# Shaping a nanobody against a Shewanella orphan protein

The site on this orphan protein from Shewanella poses a problem of mixed chemistry. Its helices and loops present aromatic and aliphatic side chains alongside polar and charged ones. A binder must cover the nonpolar surface without stranding polar groups away from water or a partner.

Target sequence: MKLSVSNHTSNLYAKYVNVLACGDKPVSVFKLQEFTQDLAECQLLLNDFKWDDWYQNSHLVDSPEYIADASLHECQLLLTAMTRLERFSPGVMDNMRRQGVLIAILERCNNFSVKLAC

Starting nanobody: EVQLLESGGGEVQPGGSLRLSCAASGFTLSDYDMSWYRQAPGKQREWVSTILSTGSTLYAESVKGRFTISRDNAKNTLYLQMSSLRAEDTAVYYCAKSDGSHIISALLEPRYWGQGTLVTVKP

In silico complex, binder last:
């Protein structure tokens, strides 16, 4: 029971809620890389990501307020887009952290993990 | 005041080329992520391409390899070079500006839009 998929996503919030808190305090590149790896292990990063899918399905959702009501797929699209943008524009993930976006996504995903308990 | 003025649309044969321009005023274009969208008659608007403030470029799969987004910072102008045009590329093309000066805005629906320029690919 403690090894279910829901335990993985709940552990993600607990592990990162303080580390990724919004604000001026910088977070190391290595910590953000660890976070990205954990996202992949929790199946929060899409393998077949296309920018078309993000813009076609999610661009009508008003941000930053849309995250509280986002679907699991919308959260996956956003997290995947951020990790892909980081490769082109270093600093994306830290900027998302500073603006509270990463914590908002983790809080939203925590609600899905309860419903996805194995 | 933010203003975006598209030009360069017109009629072209299949396989032809066009270059669209978007003259920007009221802001420094290179400080923002800039995008092209298009809307065919009776269809929803679709994303075409984005150039990030850093200069990196992103493309929809349907235009990758055929279209090139670029900018001229001295002229404060965004471009879309279109080649190997097809009938399905017929649409009104819109220039769009992000709300912020940085990368989170590349993930959001653009706040500022031009009036559009019509591209018609005829048989």
């Amino acid at each position: 029971m403690k090894l279910s998929v829901s335990n993985h996503t709940s552990n993600l919030y607990a592990k990162y809620v303080n580390v990724l808190a919004c604000g001026d305090k910088p977070v190391s590149v290595f910590k953000l890389q660890e976070f990205t790896q954990d996202l992949a292990e929790c199946q929060l990063l899409l393998n077949d990501f296309k920018w078309d899918d993000w813009y076609q399905n999610s661009h009508l959702v008003d941000s930053p307020e849309y995250i509280a009501d986002a679907s699991l797929h919308e959260c996956q699209l956003l997290l995947t887009a951020m990790t892909r943008l980081e490769r082109f524009s270093p600093g994306v993930m830290d900027n998302m952290r500073r603006q509270g976006v990463l914590i908002a996504i983790l809080e939203r995903c925590n609600n899905f993990s309860v419903k996805l308990a194995c | 005041e933010v203003q975006l003025l598209e030009s360069g649309g017109g009629e072209v044969q299949p396989g032809g080329s066009l270059r669209l321009s978007c003259a920007a005023s009221g802001f420094t274009l290179s400080d923002y992520d800039m995008s092209w969208y298009r809307q065919a008659p009776g269809k929803q608007r679709e994303w075409v391409s984005t150039i990030l403030s850093t200069g990196s470029t992103l493309y929809a799969e349907s235009v990758k390899g055929r279209f090139t987004i670029s900018r001229d910072n001295a002229k404060n102008t965004l471009y879309l070079q279109m080649s190997s045009l097809r009938a399905e590329d017929t649409a009104v093309y819109y220039c769009a500006k992000s709300d912020g000066s940085h990368i989170i805005s590349a993930l959001l629906e653009p706040r500022y839009w031009g009036q559009g320029t019509l591209v018609t690919v005829k048989p």

All structures and binding effects described here are predicted by computation, and none is measured experimentally. Numbering is sequential along each chain rather than by an antibody scheme.

At the start, the nanobody's framework residues W47 and E61 meet target K50, W51, D52 and Y55. Its CDR2 loop lies against target W51, L85 and F88, while CDR3 reaches target residues including W54, L85, V92 and M96. Each round alters the best design so far, called the template, and is compared with it.

## Round 1: L58K + L107I

Binder L58, in CDR2, rests on target W51 and F88. Binder L107, in CDR3, contacts target W51, W54, A81, L85 and M96, and its backbone hydrogen-bonds to W54. Together the substitutions give a large predicted loss, and no reliable binding pose emerges. A charge beside aromatic rings or altered branching among nonpolar neighbours could be responsible, but the pair cannot be separated here.

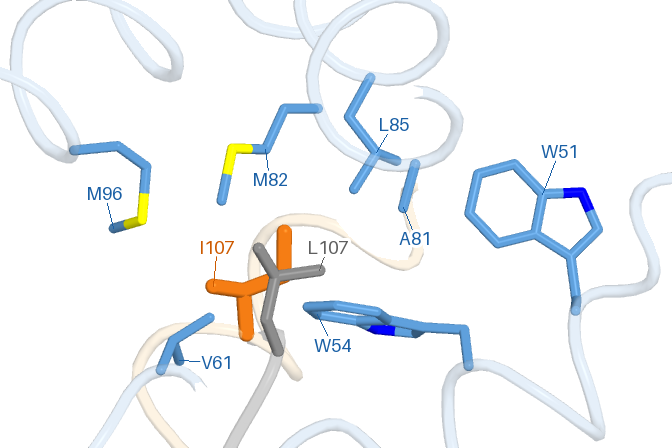
L107I is shown with the old side chain in gray, the new one in orange, and target residues including W51, W54 and L85 in blue. In every panel, a dashed line is a polar contact in that particular model; the text goes by what most predictions agree on, which may be fewer bonds.

## Round 2: L58Y

Tyrosine puts a ring where binder L58 meets target W51 and F88. Predicted binding is weaker. The complex is too uncertain to assign new contacts, though a rigid ring may fit this space less well than leucine.

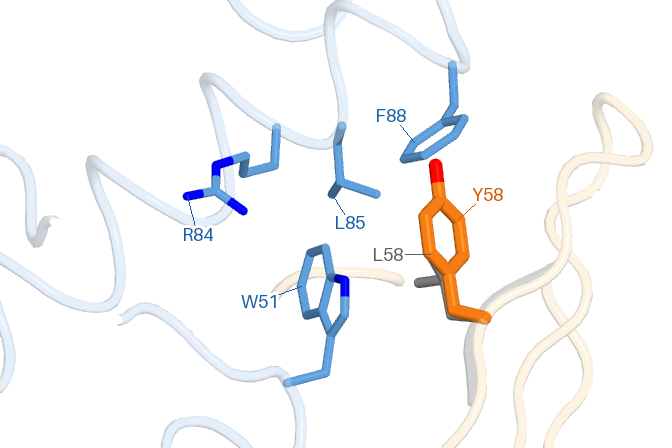
L58Y is overlaid on the template's pose near target W51, L85 and F88.

## Round 3: S98D + E109I

In CDR3, S98 has no consistent target contact and E109 only grazes target L60. The pair is predicted to be harmful. The variant has no dependable pose, and the sparse original contacts do not explain the loss.

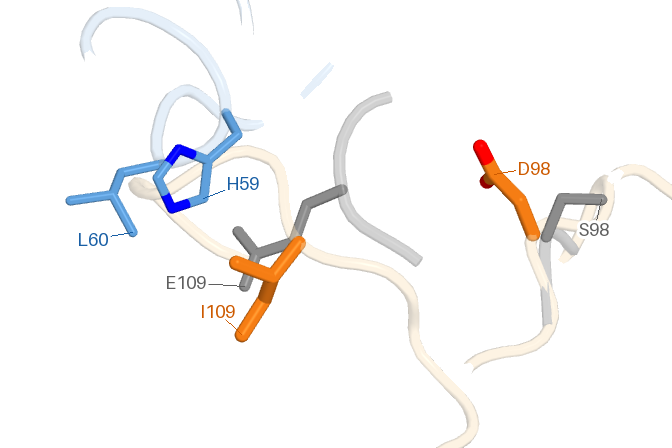
S98D + E109I is superimposed on the template's pose beside target H59 and L60.

## Round 4: I104V

Binder I104, in CDR3, lies against target M96, and valine shortens it by one carbon. The substitution is predicted to be harmless but brings no gain, so the template stays. V104 touches target N95 and M96, suggesting that the smaller branched side chain does much the same job.

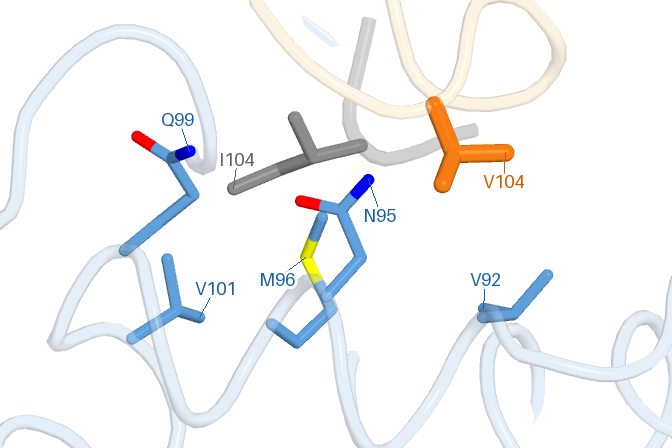
I104V appears with target V92, N95 and M96.

## Round 5: A106Y

Binder A106, in CDR3, hydrogen-bonds through its backbone to target Y55. With tyrosine here, the modelled interface deteriorates and the nanobody's placement becomes uncertain. A backbone contact requires close approach, which a bulky ring may obstruct.

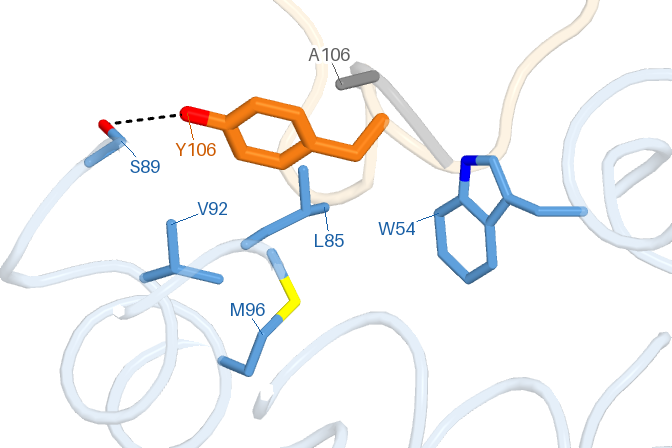
A106Y is drawn among target W54, L85 and V92.

## Round 6: L58Q

Glutamine offers a polar amide where binder L58 touches target W51 and F88. The result is a predicted loss, without a trustworthy pose. Glutamine is close to leucine in size, so reduced nonpolar character is a plausible cause.

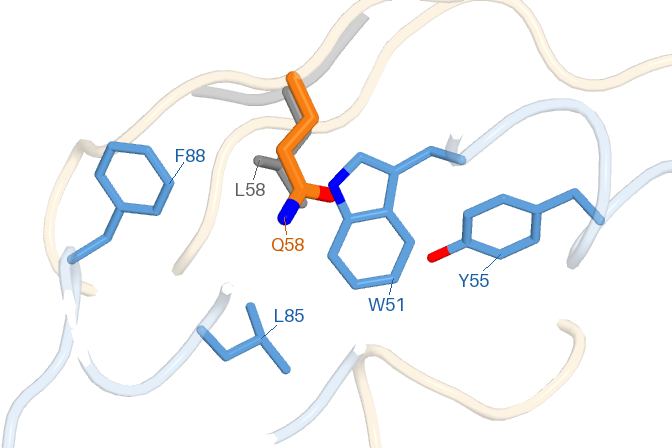
L58Q is shown near target W51, Y55 and F88.

## Round 7: L58G

Glycine removes the binder side chain that meets target W51 and F88. Predicted binding is weaker, and new contacts cannot be read reliably. Taken with tyrosine and glutamine, this suggests that the position needs both moderate size and aliphatic character.

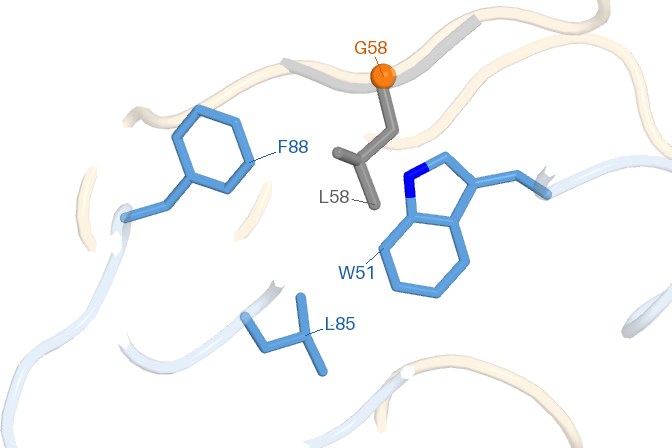
L58G is placed on the template's pose with target W51, L85 and F88.

## Round 8: S56M

Binder S56, in CDR2, sits against target F88, and methionine is longer and less polar. Predicted binding is essentially unchanged, and the template keeps serine. M56 still contacts only F88, so its extra length apparently finds nothing useful to cover.

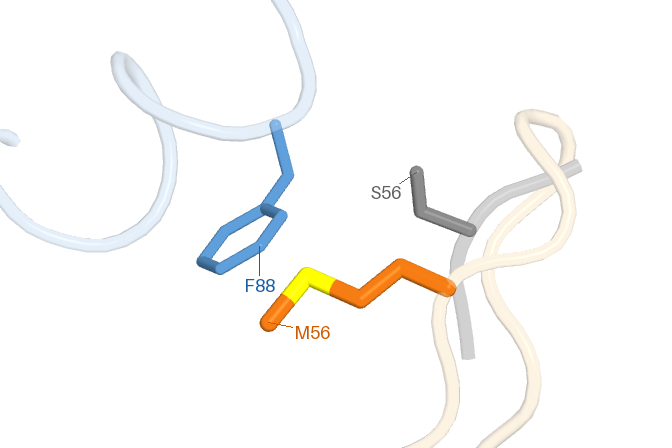
S56M appears beside target F88.

## Round 9: I103P

Binder I103, in CDR3, contacts target S89 and V92. Proline gives a predicted gain and enters the template. P103 keeps the contact with V92 but not with S89, so added packing at this residue is an unlikely explanation. Because its ring restricts the backbone, proline may hold CDR3 in a shape that suits the target.

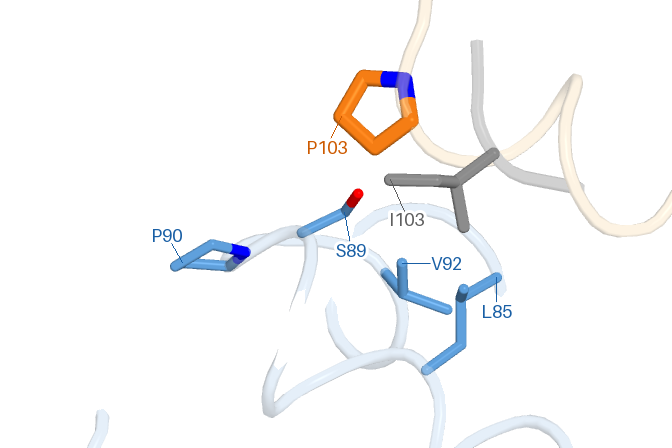
I103P is drawn with target S89, P90 and V92.

## Round 10: L107Y

In the new template, binder L107 nestles against target W54, L85 and M96. Exchanging it for tyrosine is predicted to be harmful. No convincing pose results, and the longer, hydroxyl-tipped ring probably fits poorly among these nonpolar side chains.

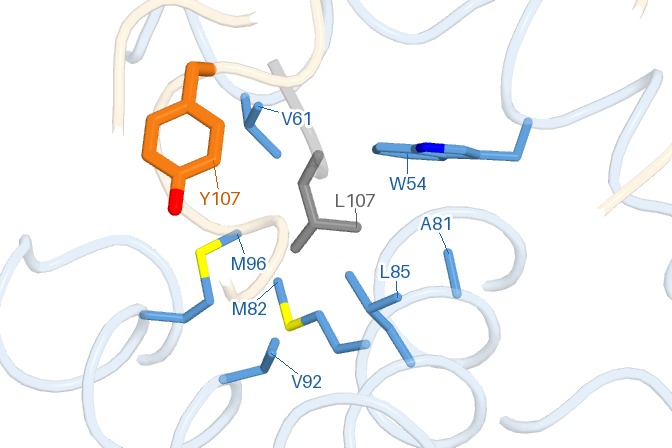
L107Y is overlaid on the template's pose among target W54, L85 and M96.

## Round 11: I104G

Binder I104 now touches target N95 and M96, and glycine removes its side chain. Predicted binding is far weaker, with no well-defined pose. In this version of the loop, the lost packing or the added backbone freedom may be hard to tolerate.

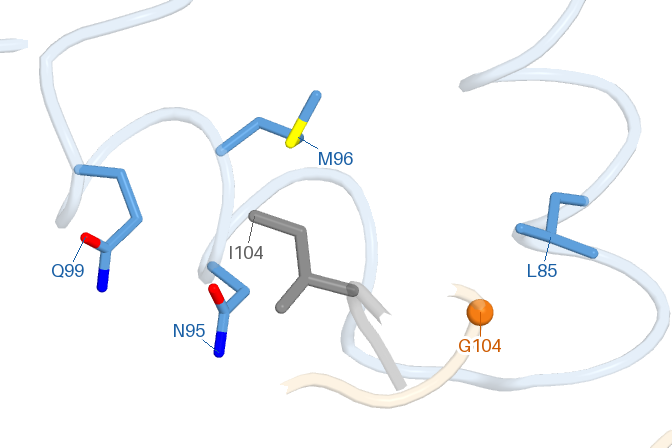
I104G is superimposed on the template's pose near target N95, M96 and Q99.

## Round 12: L108R

Binder L108, in CDR3, leans on target V61, and arginine brings length and positive charge. The modelled interface improves, and R108 joins P103 in the template. It forms a salt bridge with target D62, while binder L107 regains its contact with target W51 and its backbone hydrogen bond to W54. The charge pair likely helps seat this part of the loop.

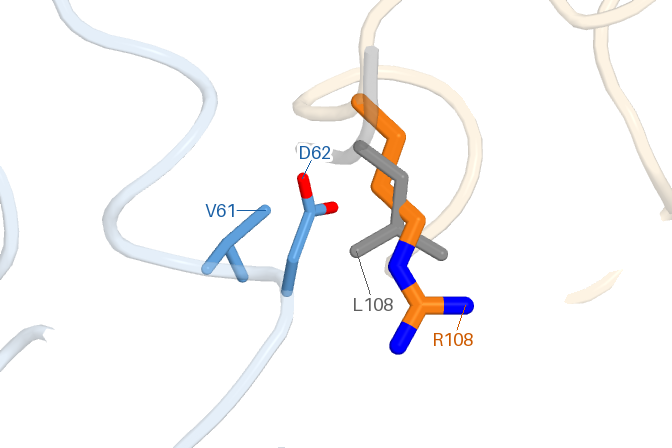
L108R is shown with target V61 and D62.

## Round 13: L107Y

With R108 beside it, binder L107 contacts target W51, W54, A81, M82 and L85, with a backbone hydrogen bond to W54. Tyrosine in this setting brings a predicted loss.

Y107 lies against target W54, V61 and M96, and its backbone bonds to target S58 instead. Binder L58 picks up target Y55 and F88, but binder H102, P103 and A106 lose their respective contacts with target N95, G91 and L85. The ring seems unable to occupy leucine's place and so shifts the loop.

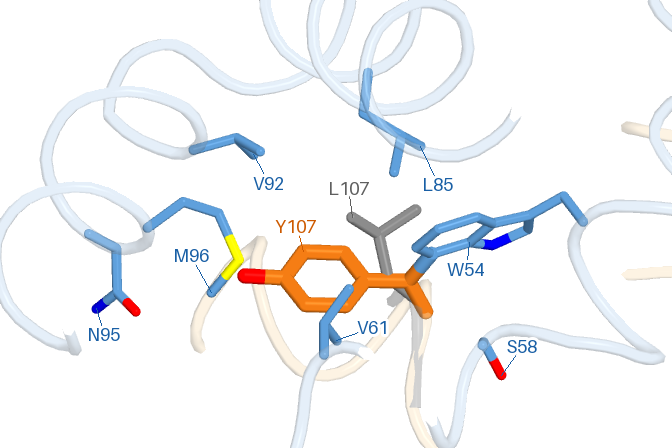
L107Y appears among target W54, S58, V61 and M96.

## Round 14: H102S + I104G

In CDR3, H102 hydrogen-bonds to target N95, and I104 touches target N95 and M96. Shrinking both is predicted to be helpful, and both substitutions are carried forward.

S102 and G104 only brush the target, but hydrogen bonds appear elsewhere: binder T54 to the backbone of target F88, the backbone of binder P103 to target N95, and binder R108 to the backbone of target V61. Binder A106 loses contact with target L85. A slimmer loop may settle differently, letting its neighbours bond. Since I104G alone gives a large predicted loss in round 11, its effect apparently depends on S102, R108 or both, and neither substitution earns the credit alone.

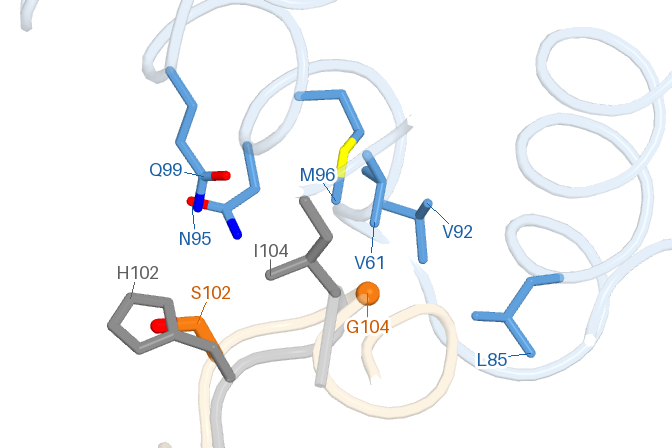
H102S + I104G is drawn with target V92, N95 and M96.

## Round 15: R108F

Binder R108 rests on target V61, hydrogen-bonds to its backbone and to target Q99, and pairs with the charge of target D62. With phenylalanine, predicted binding is weaker. F108 contacts target V61 and M96 but makes none of the polar interactions, and the nonpolar contact seems insufficient to replace them.

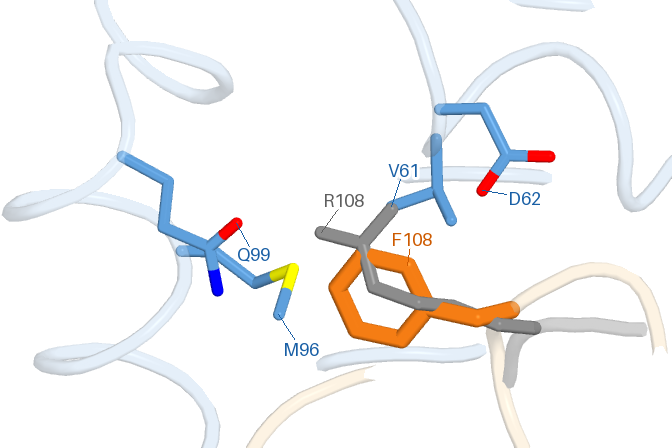
R108F is shown near target V61, D62, M96 and Q99.

## Round 16: G104L

Binder G104 makes only glancing contact with target L85, S89, V92 and M96. When leucine takes its place, the modelled interface deteriorates, so glycine stays.

L104 meets target N95 and M96, and binder A106 recovers target L85. However, the hydrogen bonds from binder T54 and P103 disappear, and binder L107 loses target M82. In this loop, bulk at 104 probably buys local packing at the expense of the wider fit.

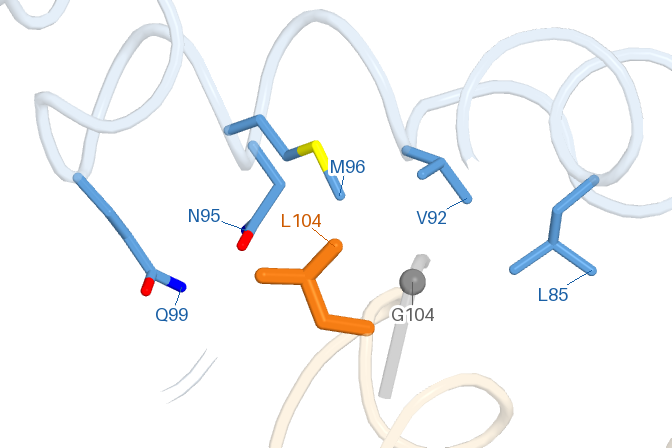
G104L appears beside target L85, N95 and M96.

## The best design and what the target wants

The best design is the template from round 14, carrying H102S + I103P + I104G + L108R. Its predicted binding is far stronger than that of the start, and its interface is modelled with confidence.

Final sequence: EVQLLESGGGEVQPGGSLRLSCAASGFTLSDYDMSWYRQAPGKQREWVSTILSTGSTLYAESVKGRFTISRDNAKNTLYLQMSSLRAEDTAVYYCAKSDGSSPGSALREPRYWGQGTLVTVKP

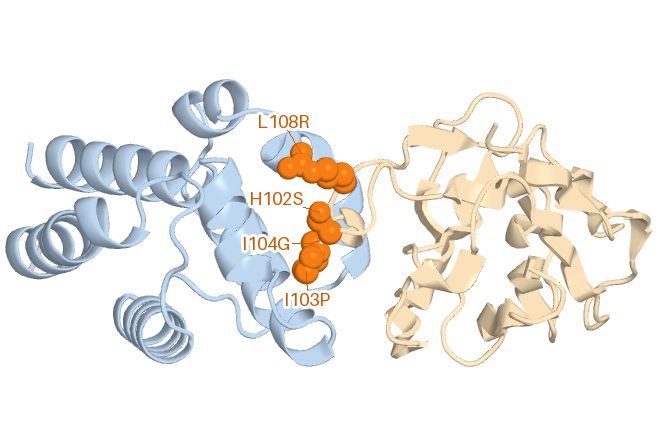
The whole complex shows the target in pale blue and the binder in pale orange, with side chains that differ from the start as orange spheres.

The predictions favor a nonpolar core built on two binder leucines: L107 among target W51, W54, A81, M82 and L85, and L58 against target W51. Binder W47 and L52 extend this packing and E61 meets target K50 and D52, although these three are never varied.

Around that core, the predictions favor arginine at binder position 108 to engage target D62, Q99 and the V61 backbone, and proline at 103 against target P90, G91 and V92. Serine at binder 102 and glycine at 104 are favored together, in a loop that already carries P103 and R108. Binder position 56 accepts serine or methionine.

The models argue against tyrosine at binder 106 or 107, against tyrosine, glutamine or glycine at 58, and against trading R108 for a nonpolar residue. Binder position 104 must be judged with its neighbours: removing its side chain is predicted to be harmful in one loop, and adding one back is predicted to be harmful in another.